Scientist: The target is UPF0235 protein GX804_08975 from a Lentisphaerota bacterium.

Target sequence: MSAVDYSKYIRASGDGVRIAVHVVPRASRTELCGTYGEDSLKVRLRAPPVDGKANKELARFISKTLGVASRDVQLVSGMLGRDKVVHVSGVSSDFAAAKLESVSK

Starting minibinder, 77 residues: SFYFTVEVDGRTYLVTMEIERDGEYYEEAVEKIYDYNEGRYVDLSEDEFERVYDEVDKQLKEREYEIMREVRERENQ

The two are predicted to dock like this:
Amino acid sequence: MSAVDYSKYIRASGDGVRIAVHVVPRASRTELCGTYGEDSLKVRLRAPPVDGKANKELARFISKTLGVASRDVQLVSGMLGRDKVVHVSGVSSDFAAAKLESVSK
Amino acid sequence: SFYFTVEVDGRTYLVTMEIERDGEYYEEAVEKIYDYNEGRYVDLSEDEFERVYDEVDKQLKEREYEIMREVRERENQ
Repeated sequence: MSAVDYSKYIRASGDGVRIAVHVVPRASRTELCGTYGEDSLKVRLRAPPVDGKANKELARFISKTLGVASRDVQLVSGMLGRDKVVHVSGVSSDFAAAKLESVSK
Repeated sequence: SFYFTVEVDGRTYLVTMEIERDGEYYEEAVEKIYDYNEGRYVDLSEDEFERVYDEVDKQLKEREYEIMREVRERENQ
């Protein structure tokens, strides 16, 4: 049975999924903290981020959580601000939802 | 640097932000925050910072293409 609660924030897209994420910078540690509003997963990003880049910290967190290579995680281009969309190749929406729910705080 | 004037909790802030391109994405970092009501730079709590950044984020989205173009132009100098 899939984790239906997260399906609103994860959409099948091409060969993988797109995940809507709201980023909270300056956190003590990187973690998935439930939802933000009606359409995003809330991810806190630690300060300092890995390699000094917040977007890299987010991508690394997602790739580790879903068990994919870093190259399989890409932010949708042209995104400024804290509302990000992440594309993850090679996973189903049910798989992604289950994994993200399992690490949510 | 990029500058955003926002009003939050009855206070007006000037947020100074560094924005740089990293491949196909943009990295954004708040450099400093000036509180016009106190007349000084301030260090906000996580909750206060989140509320201030929410307002900055609205302006980032409204000015998205302008800002992206400016960043790219600065890189080509």

All structures and outcomes here are computed predictions, not experimental measurements.

The first round is E64T. In the binder's helix, Glu64 rests against the target's Leu80. Is the variant a predicted improvement or a regression over our reference, the starting design?

Colleague: A predicted regression. The variant has no reliable placement on the target, so its contacts are unknown. Threonine is shorter and less suited to a helix, and may cover Leu80 poorly.

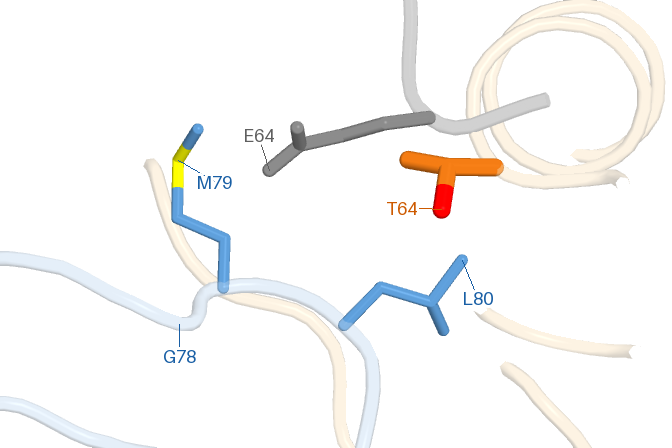
E64T, with the old side chain in gray, the new one in orange, and target residues Gly78, Met79 and Leu80 in blue. Throughout, dashed lines are the polar contacts of just the one model drawn; the description keeps to bonds found in a majority of the models.

Scientist: E64Y puts an aromatic ring at that same position against the target's Leu80. Would you keep it or drop it?

Colleague: Drop it; predicted binding suffers. Its position on the target is also uncertain. With both a smaller and a larger neutral residue falling short, glutamate's flexible shape or its charge may matter.

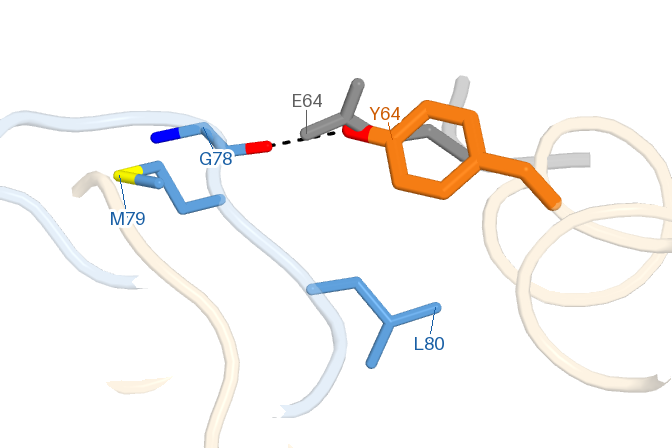
E64Y beside target residues Gly78, Met79 and Leu80.

Scientist: Lys61, in the binder's helix, forms a salt bridge with the target's Asp83. What is the predicted verdict on K61N: tighter, looser or the same?

Colleague: Looser, by prediction, with no dependable picture of the complex. Asparagine is short and neutral, so it presumably gives up the charge pairing.

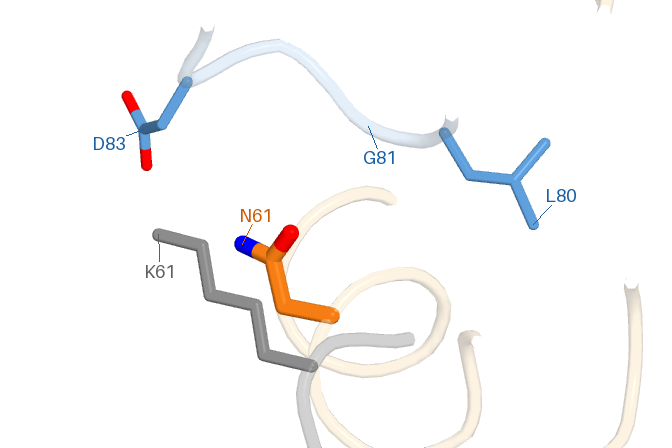
K61N with target residues Leu80, Gly81 and Asp83.

Scientist: Phe49, in the same helix, lies against Pro25 and Arg26 in a target loop. Is F49E predicted to make this a weaker binder?

Colleague: Yes, weaker in the prediction, and how it docks is unclear. Glutamate might seem a good partner for arginine, but a ring lying over proline and the arginine's stem is probably worth more.

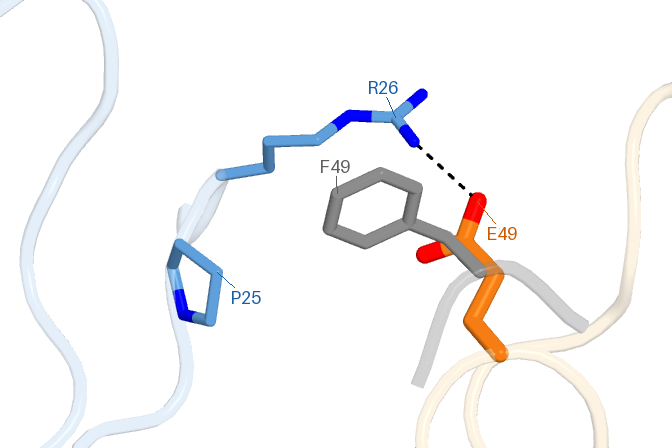
F49E with target residues Pro25 and Arg26.

Scientist: Farther along the binder's helix, Met68 touches the target's Gly78 and Leu80. Is M68L expected to increase affinity?

Colleague: No; a decrease is expected. No trustworthy arrangement emerges. Leucine is still hydrophobic, but its branched shape may follow this loop less well than flexible methionine does.

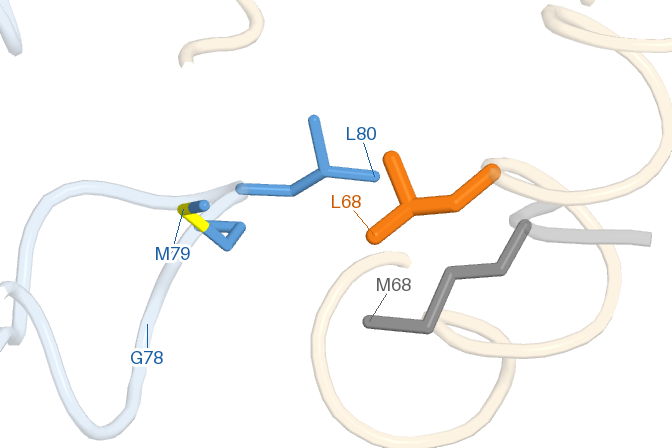
M68L near target residues Gly78, Met79 and Leu80.

Scientist: The binder's helical Asp57 hydrogen-bonds to the backbone of the target's Arg82, close to the like-charged Asp83. Does D57Q retain less predicted affinity than the reference?

Colleague: Yes, it is predicted to retain far less. The new contacts cannot be established. My inference is that aspartate's short reach suits that backbone bond, which outweighs any relief from removing the repulsion.

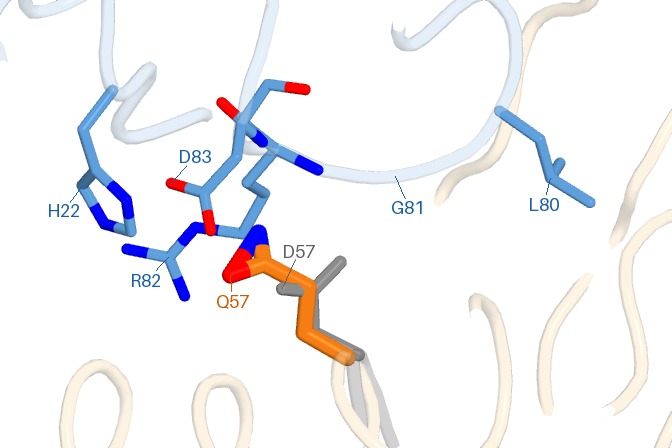
D57Q among target residues His22, Leu80, Gly81, Arg82 and Asp83.

Scientist: Glu27, on the binder's third strand, nestles against the target's Lys53, Ala54 and Asn55, hydrogen-bonding to the backbone of the latter two. Is E27D a predicted improvement or a regression?

Colleague: A regression is predicted, and the bound geometry is unresolved. Aspartate keeps the charge but is one carbon shorter, so it may not reach the backbone at the start of that target helix.

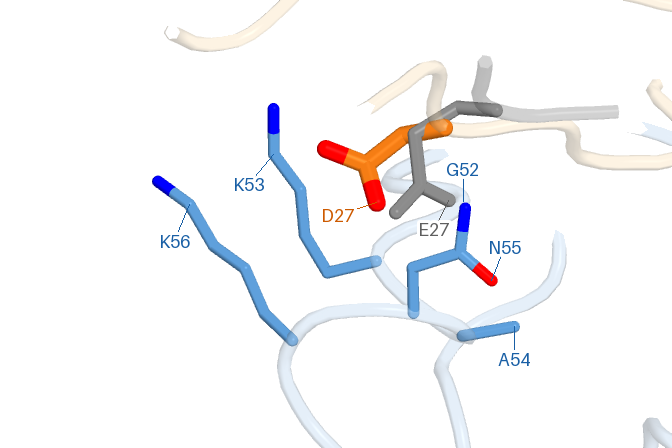
E27D with the target stretch from Gly52 to Lys56.

Scientist: Glu46, in the binder's helix, makes a salt bridge with the target's Arg44. Would you keep E46G or drop it?

Colleague: Drop it; binding is expected to suffer. The variant finds no convincing seat on the target. Glycine removes the acid and can loosen a helix, and either could be responsible.

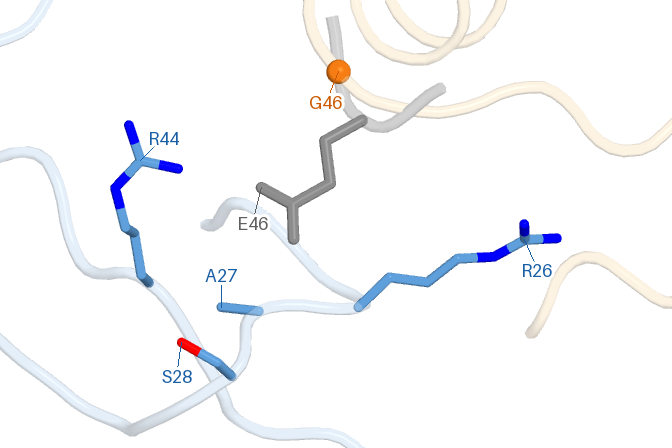
E46G laid onto the earlier design's pose, with target residues Arg26, Ala27, Ser28 and Arg44.

Scientist: Ile19, on the binder's second strand, only grazes the target's Leu80. Is modelled binding with I19D tighter, looser or the same?

Colleague: Much looser, as modelled, with no clear docking arrangement. So faint a contact hardly explains that. Isoleucine may support the binder's own hydrophobic core, where a charge would be costly.

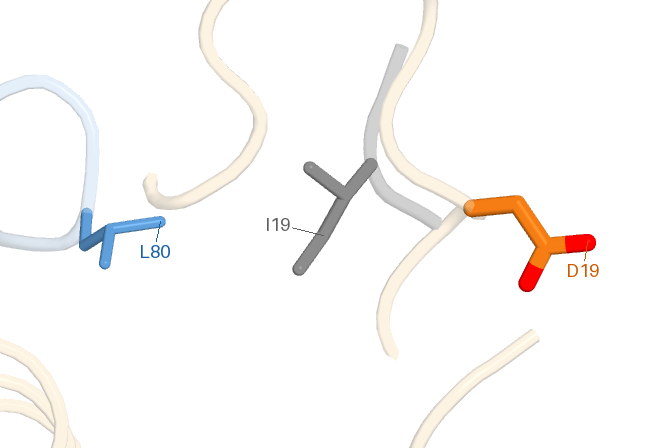
I19D with the target's Leu80.

Scientist: E27G removes the binder side chain that bonds to the backbone of the target's Ala54 and Asn55. Does it make a weaker binder in the predictions?

Colleague: Yes, a far weaker one is predicted, and its placement is doubtful. Shortening this side chain hurts and removing it hurts more, which suggests a full-length glutamate acts as an anchor. Glycine may also destabilize the strand.

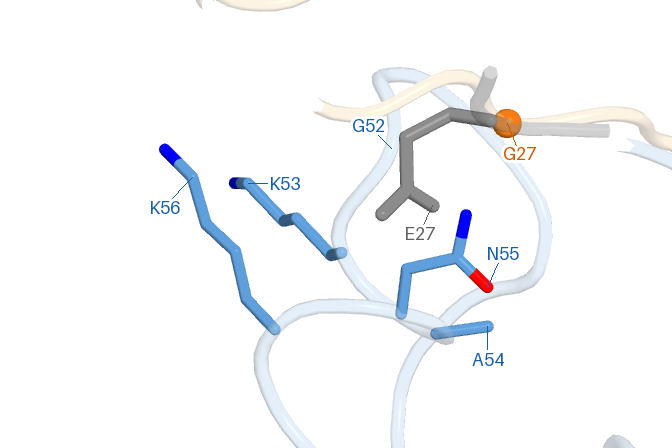
E27G with target residues Gly52 through Lys56.

Scientist: Tyr53, in the binder's helix, leans on the target's Arg82. Is Y53D expected to increase affinity?

Colleague: Yes, a large increase is expected, and this variant replaces the starting design as the reference. Asp53 forms a salt bridge with Arg82, and the binder's Glu28 gains both a salt bridge and a backbone hydrogen bond to that arginine. The binder's Val30 now meets the target's Arg26, while Glu27 stops resting against the target's Ala54. Trading a bulky ring for a small acid probably lets Arg82 settle between two negative charges.

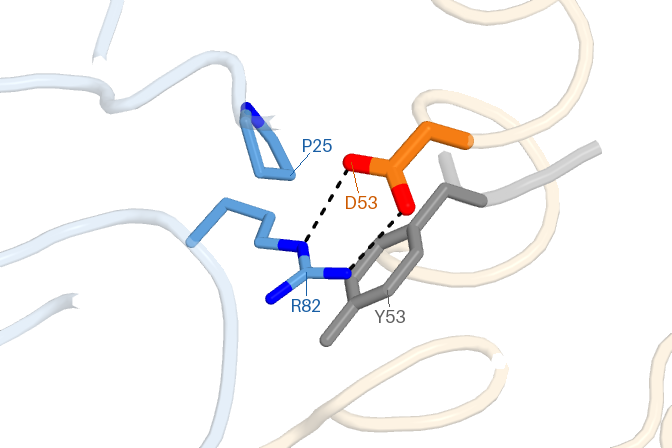
Y53D with target residues Pro25 and Arg82.

Scientist: Tyr26, on the binder's third strand, touches the target's Leu80 and bonds through its own backbone to the target's Asn55. Does Y26F retain less predicted affinity than the new reference?

Colleague: No, predicted affinity is about the same. Phenylalanine keeps both interactions, so the hydroxyl seems dispensable. The reference keeps Tyr26.

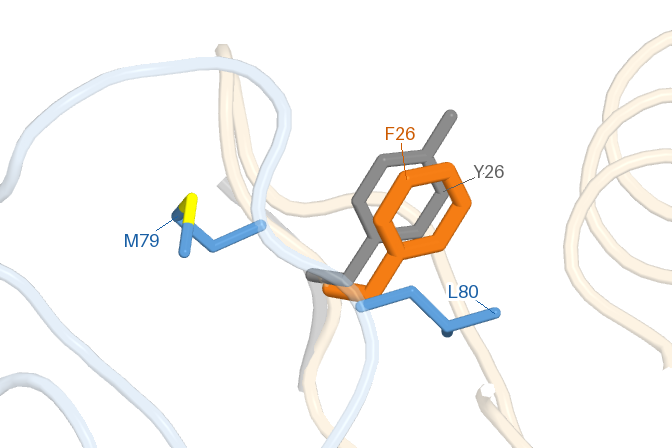
Y26F beside target residues Met79 and Leu80.

Scientist: Its strand neighbor Tyr25 sits against the target's Leu75. For predicted binding, is Y25F an improvement or a regression?

Colleague: A predicted improvement, carried forward with Y53D in the new reference. Phe25 lies along the target's Leu75, Val76, Ser77, Gly78 and Met79. Without a hydroxyl needing water or a bonding partner, the ring can probably settle more closely against this stretch.

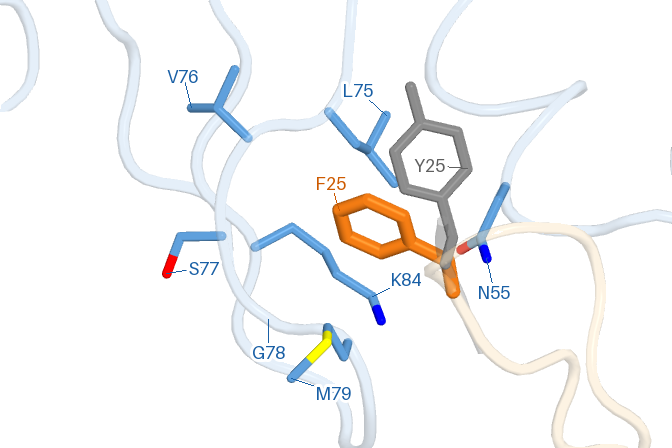
Y25F with target residues Asn55, Leu75 through Met79, and Lys84.

Scientist: Val30, on the binder's third strand, just brushes the target's Arg26 and Arg82. Would you keep V30D or drop it?

Colleague: Either way; predicted binding hardly shifts, so the reference stays. Asp30 finds no lasting target partner. The binder's Glu31 gains a salt bridge to Arg26 and Asp53 presses against Arg82, but Glu28 loses its contact with the target's Leu80 and its hydrogen bonds to Gly81 and Arg82. The gains and losses may cancel.

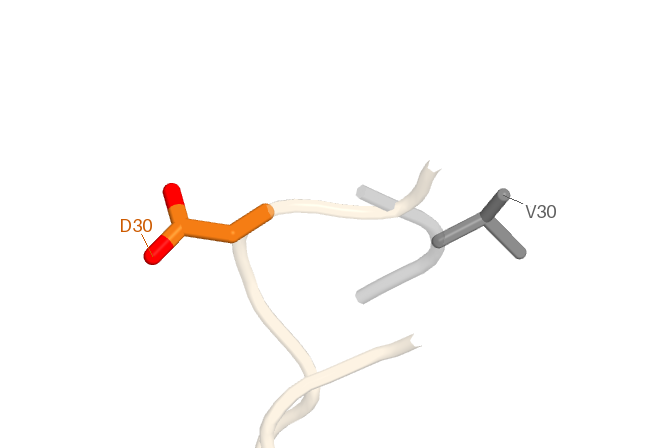
V30D, with the old binder laid onto the new pose and no target residue near enough to draw.

Scientist: Leu60, in the binder's helix, sits against the target's Gly81. What is the predicted verdict on L60F: tighter, looser or the same?

Colleague: Far looser, by prediction. Phe60 reaches the target's Leu80 as well as Gly81, and the binder's Glu28, Asp57 and Met68 gain contacts with the target's Lys84, His22 and Leu80, respectively. However, the binder's Asp22 loses its packing and salt bridge with the target's Lys53, and Phe25 leaves the target's Gly78. The larger ring may shift the binder, though the contacts alone don't explain so large a loss.

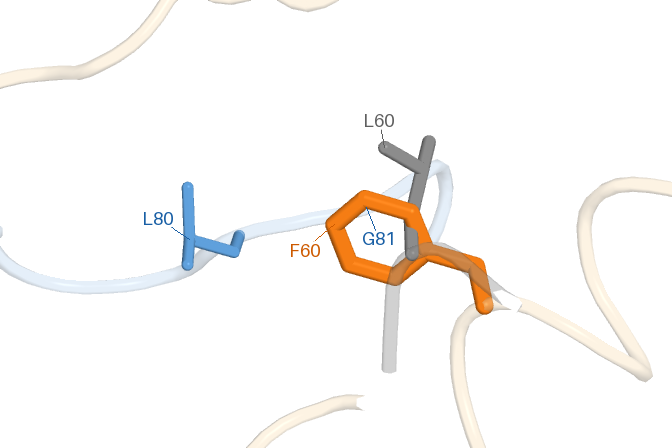
L60F with target residues Leu80 and Gly81.

Scientist: In the reference, the binder's Asp53 touches the target's Pro25 and pairs with its Arg82. Is D53Y, restoring the original tyrosine, predicted to weaken binding?

Colleague: Yes, predicted binding is much weaker, so Asp53 stays. Tyrosine touches both residues but cannot form the salt bridge, and the binder's Glu28 loses its own salt bridge and backbone bond to Arg82. The binder's Asp54 pairs with that arginine instead, apparently a poor substitute.

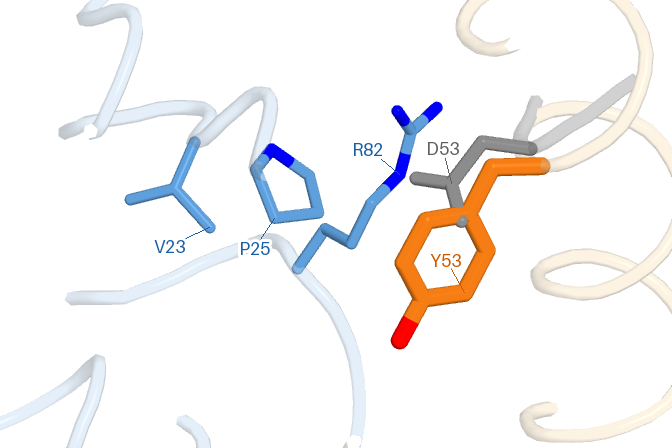
D53Y with target residues Val23, Pro25 and Arg82.

Scientist: V30I adds a carbon to the binder's valine that skims the target's Arg26 and Arg82. Is it expected to increase affinity?

Colleague: No; essentially no change is expected, and the reference keeps valine. Ile30 makes a backbone hydrogen bond to Arg26 without evident benefit. Its valine-like branching probably suits the strand equally well.

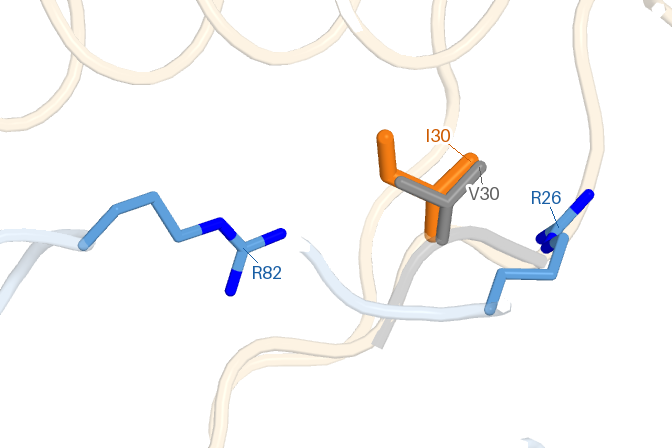
V30I with target residues Arg26 and Arg82.

Scientist: V30L puts leucine at that same position, on the fringe of the target's two arginines. Does it retain less predicted affinity than the reference?

Colleague: Yes, it is predicted to retain less. Leu30 makes only glancing contact with Arg26. The binder's Glu28 loses its backbone bond to Arg82, and its Glu46 comes away from the target's Ala27. V30D also loses that Glu28 bond but gains other contacts, so leucine may suffer from having nothing to offset its losses.

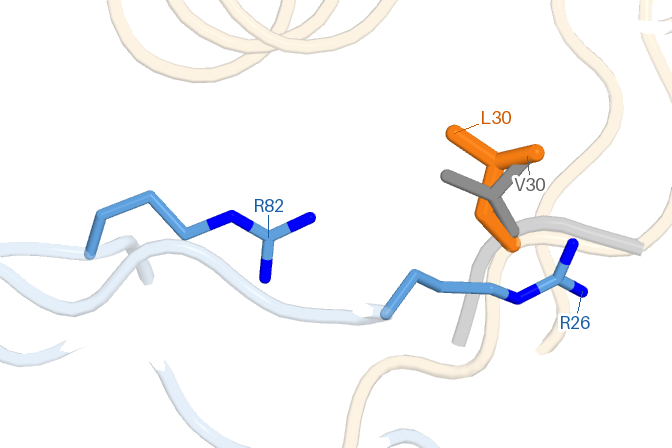
V30L beside target residues Arg26 and Arg82.

Scientist: Which design comes out best overall?

Colleague: The one carrying Y53D and Y25F. It is predicted to bind far better than the starting design, and its interface is modelled with confidence.

Final sequence: SFYFTVEVDGRTYLVTMEIERDGEFYEEAVEKIYDYNEGRYVDLSEDEFERVDDEVDKQLKEREYEIMREVRERENQ

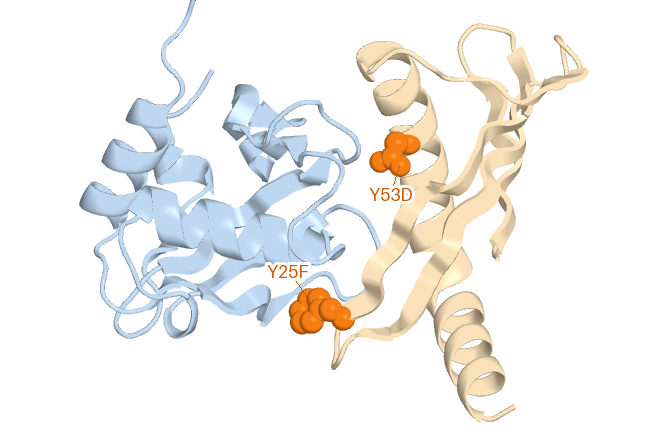
The whole final complex, with the target in pale blue, the binder in pale orange, and the side chains that differ from the start as orange spheres.

Scientist: What does this target want from a binder?

Colleague: Above all, the predictions favor acids around the target's Arg82, with a small aspartate at binder position 53 working alongside Glu28. They also favor phenylalanine at position 25 against the target's Leu75 to Met79 stretch, while position 26 accepts tyrosine or phenylalanine.

Judging from substitutions in the starting design, they favor keeping the binder's Glu27 and Asp57 for hydrogen bonds to the target's backbone, Lys61 for pairing with its Asp83, and Glu46 for polar contacts. The binder's Phe49 suits the target's Pro25 and Arg26, and flexible Glu64 and Met68 suit the target loop around Met79 and Leu80. Those explanations are less certain, because the variants give no reliable bound structures.

The predictions argue most strongly against tyrosine at binder position 53, phenylalanine in place of Leu60, glycine at 27, glutamine at 57 and an acid in place of Ile19. Position 30 tolerates aspartate or isoleucine without gain, but leucine is disfavored. An acid near a target arginine does not automatically help: it is predicted to pay off at 53, make little difference at 30 and hurt at 49.